The starting design was a 72-residue helical minibinder that laid its first two helices against a DUF192 domain-containing protein from Hyphomicrobiales.

Target sequence: MPPTGGIAAGTDTLVLETASGEHRYDVEVATTDSERALGLMFRRSLPESAGMLFIYDPPQRVGMWMRNTFIPLDMVFISGDGRVHRIQPNTEPFSTDLITSGGEVGGVLELNAGQAEKIGLKRGDRVIYPGFGDRAAP

Starting design: DEESDEEELREIIEKMKLEIERAIEEDGLSPDELRELLKDMKATIYEMFEGKLSEEKIRRIMLEELRFFGFQ

A model of the two together, with the target as the first chain:
């Protein structure tokens, strides 16, 4: 069976709503334990509008780290209702220090470092992606 | 369940192969950098699949999938 062409682009669209407007990102999605553990490890670059969305269903407390991660990132922790819960900007490459969600989250969005500041992303801003912000979902 | 773990391992390796190819094409990866990348990837794979697959099976699958990049 050939791979699905839409997934062959390797990304879905995620939108962040901030006071400055809507900001689109092309995200790879990690849903299994192995996909999430791999994350963005070994990546030497990301396009400016690219990222990775880690899904935790059901929502839970999570810890993230930069092990084997070469590029600095902004980590955006997202509550199950699709709101920004916490932002850890400008993570240190290779660090094994644990960066915790500080509460239960349904997702973590990793972007190039500096993106959150560039778009003015703040706690409480809305994350638009299927499965966030619908308590009966999916 | 062991069959699904093998499939998951192969999927993870495919993602890693794409990153190796990208690193070579875009960044001009040196032989030393490639060797270090493969070493770290191997260690990561063993950690991810410990308790799910035997070390021998993990090694066999890695050899099958990564030999193009000099994994022997």
């Amino acid at each position: 069976m050939p791979p699905t062409g839409g997934i062959a682009a390797g990304t879905d669209t995620l939108v962040l709503e901030t006071a400055s407007g809507e900001h689109r990102y092309d995200v790879e999605v990690a849903t299994t334990d192995s996909e999430r553990a791999l994350g963005l490890m070994f990546r030497r670059s990301l396009p400016e509008s690219a990222g990775m969305l880690f899904i935790y269903d059901p929502p839970q407390r999570v810890g993230m780290w930069m092990r084997n991660t070469f590029i600095p990132l902004d980590m955006v922790f997202i509550s199950g209702d699709g709101r920004v819960h916490r932002i850890q900007p400008n993570t240190e490459p290779f660090s094994t220090d644990l960066i915790t969600s500080g509460g239960e989250v349904g997702g973590v969005l990793e972007l190039n470092a500096g993106q959150a500041e560039k778009i003015g992303l703040k706690r409480g801003d809305r994350v638009i992606y299927p499965g966030f912000g619908d308590r009966a979902a999916p | 369940d062991e069959e699904s773990d093998e499939e998951e391992l192969r999927e993870i390796i495919e993602k890693m192969k794409l990153e190796i190819e990208r690193a070579i094409e875009e960044d001009g990866l040196s032989p030393d950098e490639l060797r270090e990348l493969l070493k770290d990837m191997k260690a990561t794979i063993y950690e991810m699949f410990e308790g799910k697959l035997s070390e021998e099976k993990i090694r066999r699958i890695m050899l099958e999938e990564l030999r193009f990049f000099g994994f022997q």

The binder covered a short target helix bearing Ser34, Glu35, Ala37 and Leu38, together with loops carrying Phe42, Arg43, Arg44, Arg67 and Asn68. All structures and effects described here are model-based predictions, and none was tested experimentally. Each mutant was made from, and compared with, the best design so far, called the reference.

The first mutant, M16N, replaced a helix 1 methionine that grazed the target's Leu38 and Phe42. The change was predicted to reduce affinity. The mutant could not be placed on the target with confidence; a polar amide probably suited these hydrophobic neighbors poorly.

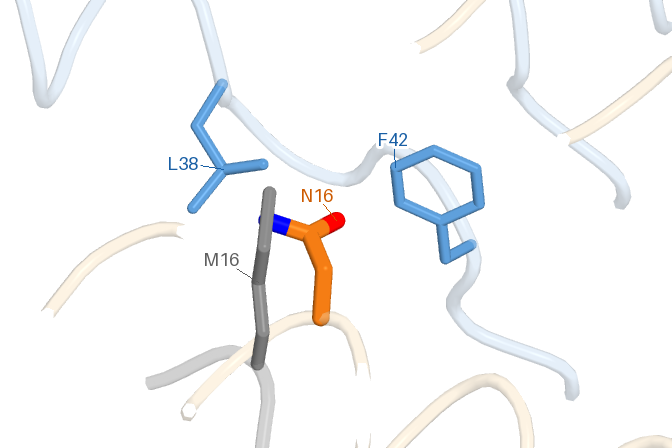
M16N beside target Leu38 and Phe42, with the old side chain in gray, the new one in orange and target residues in blue. Here and below, any dashes link polar atoms that lie close in one sampled model; only those that persist from model to model count as bonds in the text.

L29F enlarged a binder loop leucine that rested against the target's Arg44. This mutant was expected to bind less tightly than the reference. Its position was uncertain, and the rigid ring may have fitted less well than leucine.

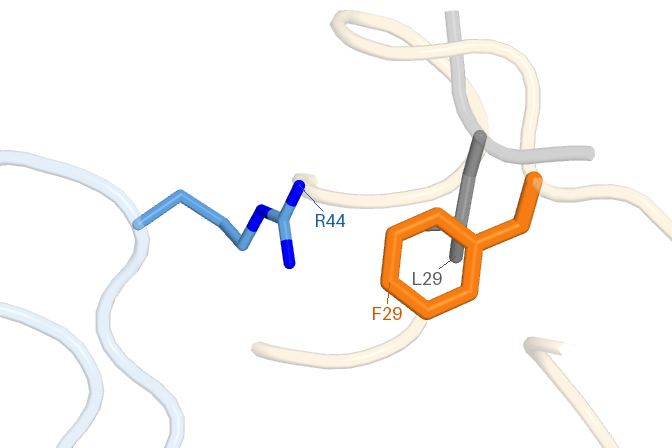
L29F near target Arg44.

E8F replaced a helix 1 glutamate that hydrogen-bonded to the target's Ser34, including its backbone. The modelled interaction lost strength. No reliable binding mode emerged, plausibly because phenylalanine cannot supply those hydrogen bonds.

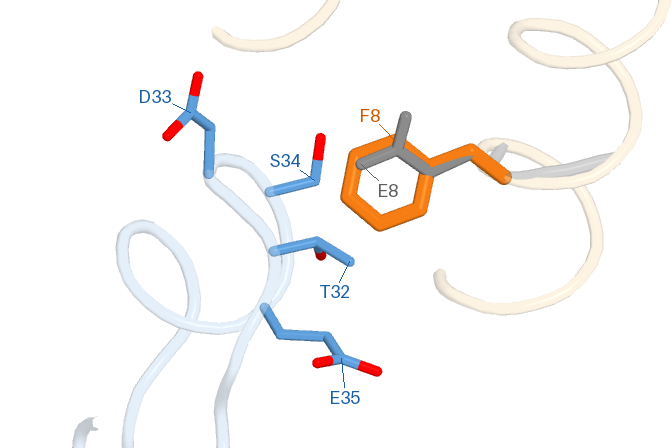
E8F laid onto the earlier design's pose, with target Thr32, Asp33, Ser34 and Glu35.

E19I removed a helix 1 glutamate that lay against the target's Arg43 and formed a salt bridge with it. The change was predicted to enhance affinity greatly, and the mutant became the reference. Ile19 still touched Arg43 and also reached the target's Phe42. Covering the aromatic ring and the aliphatic part of arginine was apparently worth more than the charge pair.

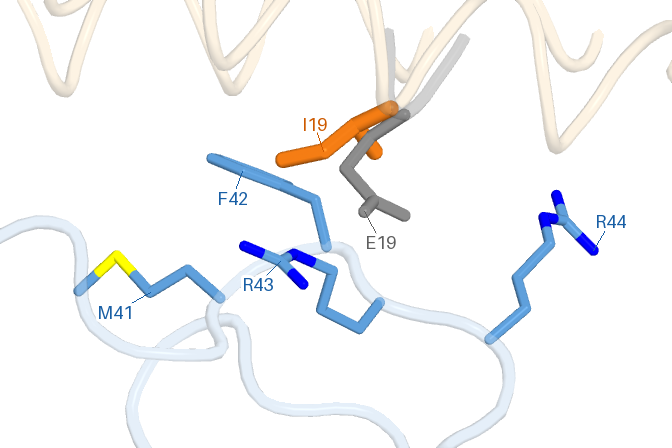
E19I among target Met41, Phe42, Arg43 and Arg44.

M41K altered the binder's Met41, which leaned on the target's Phe42 from helix 2. Predicted binding was far weaker than that of the reference. The complex could not be modelled confidently, perhaps in part because burying a charge in a nonpolar contact is costly.

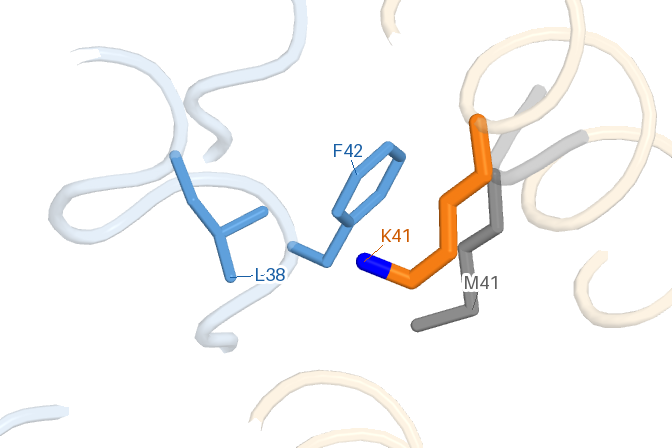
M41K beside target Leu38 and Phe42.

The next mutant combined K15H, A23S and F49I. In helix 1, Lys15 had lain along the target's Leu38 and Ala23 had brushed Arg44; in helix 2, Phe49 had just reached Ser34. The computed interaction lost much of its strength. No dependable placement was found, and the loss could not be assigned to any one change.

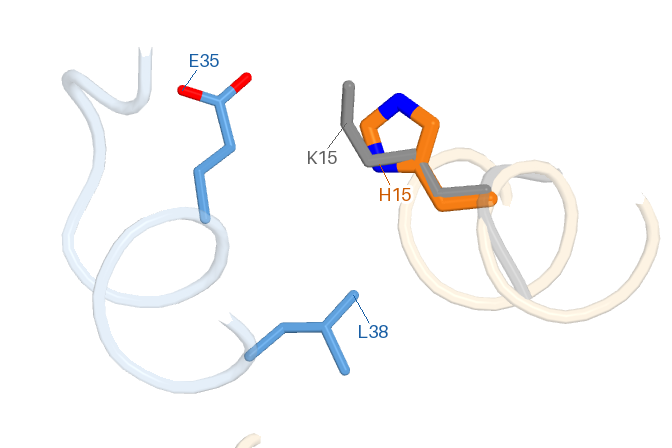
K15H near target Glu35 and Leu38.

M41L returned to the binder methionine that met the target's Phe42. The change was predicted to reduce affinity sharply. Leu41 still touched the ring, so the contacts did not explain the loss. Together with M41K, the result suggested a need for methionine's particular combination of a flexible, unbranched shape and nonpolar character.

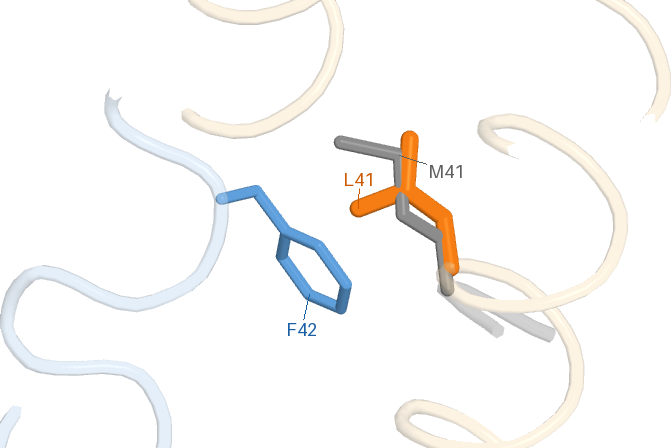
M41L against target Phe42.

E11R, I12N and K52M were made together. The binder's Glu11 had sat near the like-charged target Glu35, Ile12 had covered Ser34 and Leu38, and the loop residue Lys52 had skimmed Ser34. The mutant was expected to bind less tightly. Asn12 hydrogen-bonded to Ser34 and still touched Leu38, while Arg11 and Met52 found no lasting partner. Poorer hydrophobic cover of Leu38 was a possible cause, though it was not isolated.

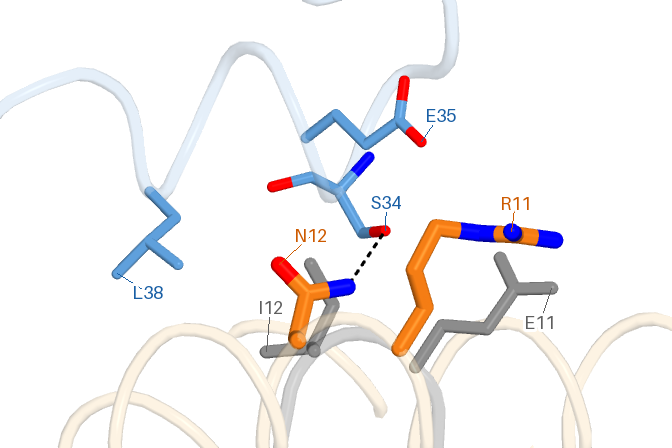
I12N and E11R, with target Ser34, Glu35 and Leu38.

L29K changed the binder's loop leucine, which in this reference only grazed the target's Arg44. The modelled interaction weakened greatly. Lys29 made similarly slight contact. Repulsion from arginine may have contributed, but the loss with uncharged phenylalanine suggested that leucine's fit in the loop also mattered.

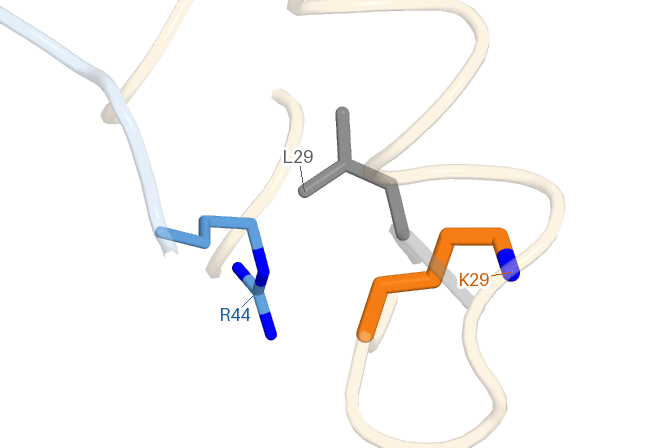
L29K near target Arg44.

M48I replaced a helix 2 methionine lying against the target's Ser34 and Ala37. The change was predicted to enhance affinity and was carried into the reference. Ile48 kept these contacts and added Leu38, although the binder's Asp27 no longer nestled against Arg44. The compact, branched side chain probably fitted the target helix more snugly.

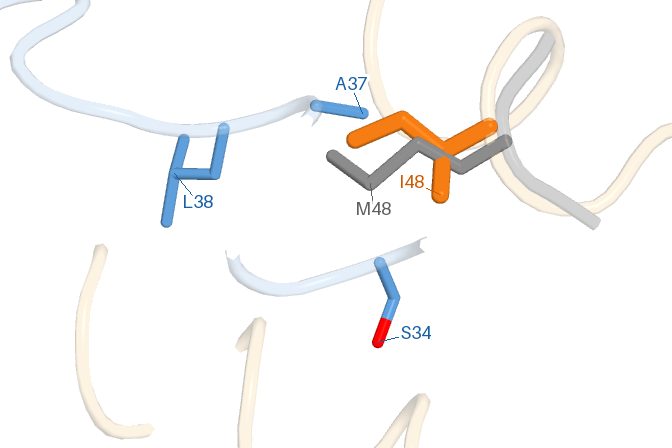
M48I against target Ser34, Ala37 and Leu38.

I19V shortened the binder isoleucine that touched the target's Phe42 and Arg43. The mutant was expected to bind less tightly than the reference. Val19 reached the same residues, and elsewhere the binder's Glu8 gained a hydrogen bond to the Ser34 backbone and Ile12 touched Glu35. With one carbon fewer, valine presumably buried less surface than isoleucine.

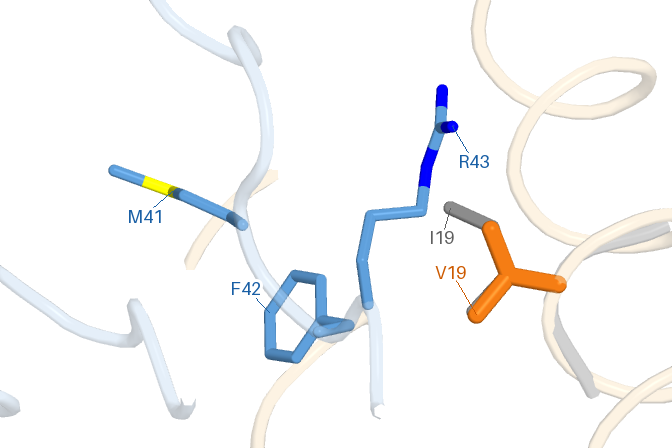
I19V beside target Met41, Phe42 and Arg43.

Another mutant joined E11K, R59L and R60E. The binder's Glu11 had been close to the target's Glu35, whereas Arg59 and Arg60, in helix 3, had no persistent target contacts. The computed interaction gained strength, and all three changes entered the reference. None of the new residues held a contact with the target, but the binder's Glu8 now touched Thr32 and approached the like-charged Glu35, which Ile12 also touched. Relief of repulsion at position 11 may have helped, yet E11R had offered that too in a mutant predicted to be weaker, and neither change was examined alone.

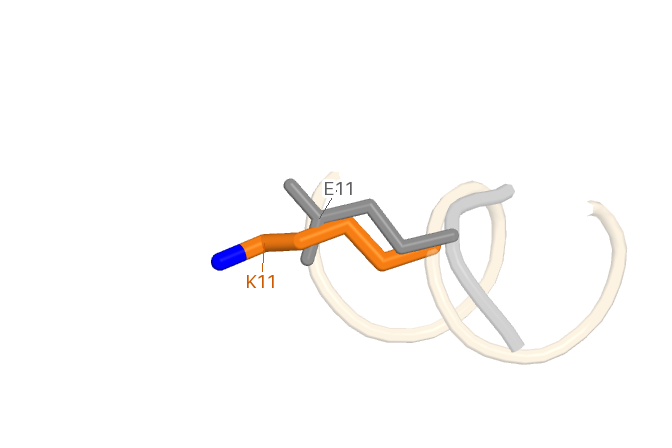
E11K, with no target residue close enough to be drawn.

L37H replaced a helix 2 leucine that bore on the target's Phe42. The change was predicted to reduce affinity. His37 touched both Phe42 and Phe70, and other contacts shifted: the binder's Lys52 gained a salt bridge to Asp33, while Ile12 left Glu35. Despite the added contacts, polar histidine was probably a poorer partner for these aromatic rings.

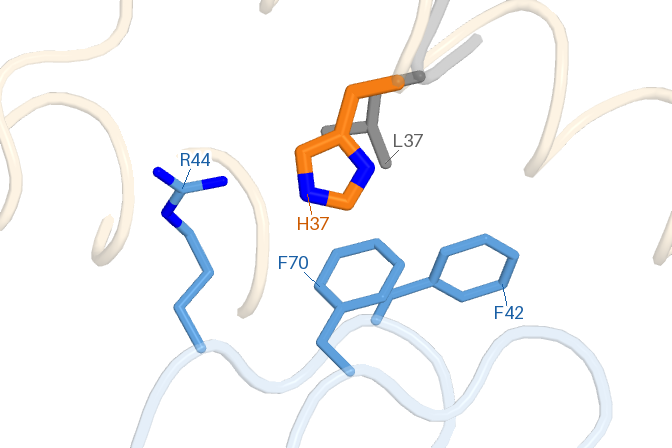
L37H with target Phe42, Arg44 and Phe70.

M16L revisited the binder methionine at the edge of the target's Leu38 and Phe42. The mutant was expected to bind about as tightly as the reference, and Met16 was retained. Leu16 met both residues more fully, to no evident benefit. Considered with M16N, this suggested that hydrophobicity mattered more here than exact shape.

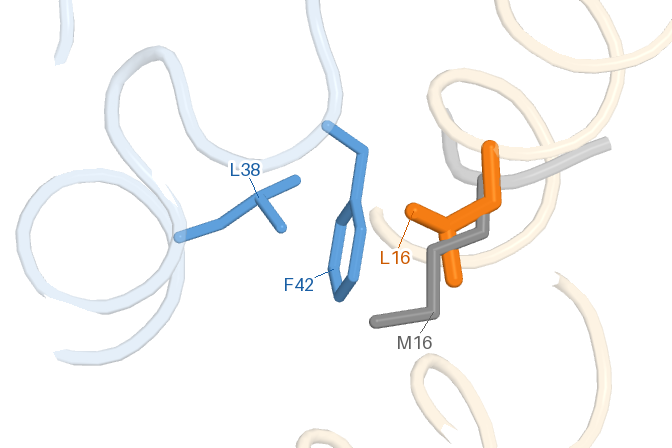
M16L against target Leu38 and Phe42.

E8Q, A23E and L29D were introduced together. The binder's Glu8 had hydrogen-bonded to the target's Thr32 and Ser34, close to Glu35, while Ala23 and Leu29 had lightly touched Arg44. The modelled interaction was far weaker. Gln8 kept a hydrogen bond to Ser34 but lost that to Thr32, Glu23 met Arg44 and bonded to its backbone, and Asp29 made no stable contact. Losing Leu29 was a plausible cause, given the earlier changes there, but the effects could not be separated.

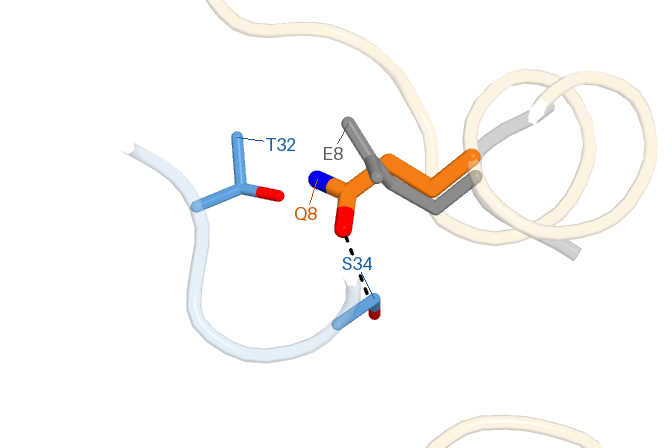
E8Q beside target Thr32 and Ser34.

D27Y, E47Y and I48F introduced aromatic rings. The binder's Asp27 and Glu47 had formed salt bridges with the target's Arg44 and Arg67, respectively, and Ile48 had covered Ser34, Ala37 and Leu38. The combination was predicted to reduce affinity greatly, and its placement was unreliable. Lost charge pairs, crowding at position 48, or both could have been responsible.

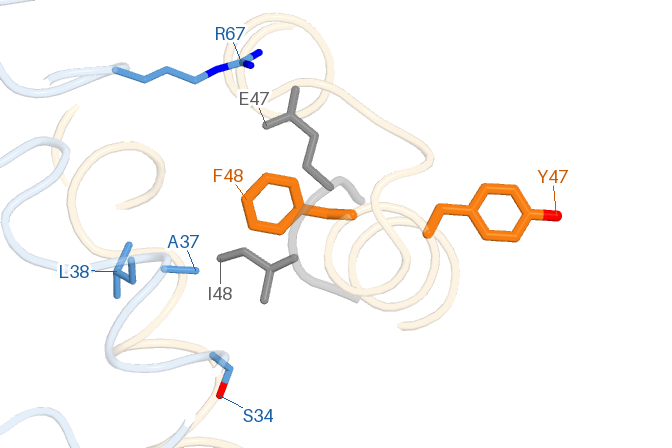
E47Y and I48F laid onto the earlier design's pose, with target Ser34, Ala37, Leu38 and Arg67.

The best design overall carried E11K, E19I, M48I, R59L and R60E. Its interface was modelled with confidence, and it was predicted to bind far more tightly than the starting design.

Final design: DEESDEEELRKIIEKMKLIIERAIEEDGLSPDELRELLKDMKATIYEIFEGKLSEEKILEIMLEELRFFGFQ

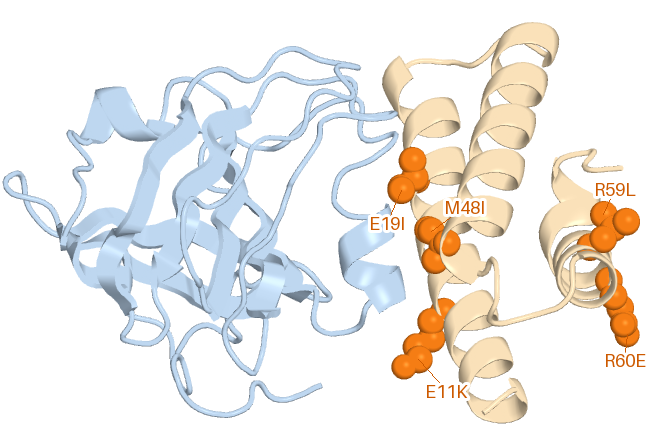
The final complex, with the target in pale blue, the binder in pale orange and side chains that differ from the start as orange spheres.

For this target, the predictions favored well-fitted hydrophobic side chains around Leu38 and Phe42. On the binder, that meant isoleucine at 19 and 48, leucine at 37, methionine specifically at 41, and methionine or leucine at 16. Ile12 and Lys15 also covered Leu38, and Asp40 and Thr44 flanked Phe42. Leucine was preferred at loop position 29, despite its slight contact.

Polar partners remained around the rim: the binder's Glu8 for the target's Thr32 and Ser34, Asp27 for Arg44, Thr44 for Asn68, and Glu47 for Arg67. Of these, only Glu8 was changed alone. The predictions argued against polar or charged replacements at 16, 29, 37 and 41, phenylalanine at 8 or 29, and a shorter side chain at 19. Additional contacts were not enough by themselves, and the largest predicted gain came from exchanging a salt bridge for nonpolar contact with Phe42.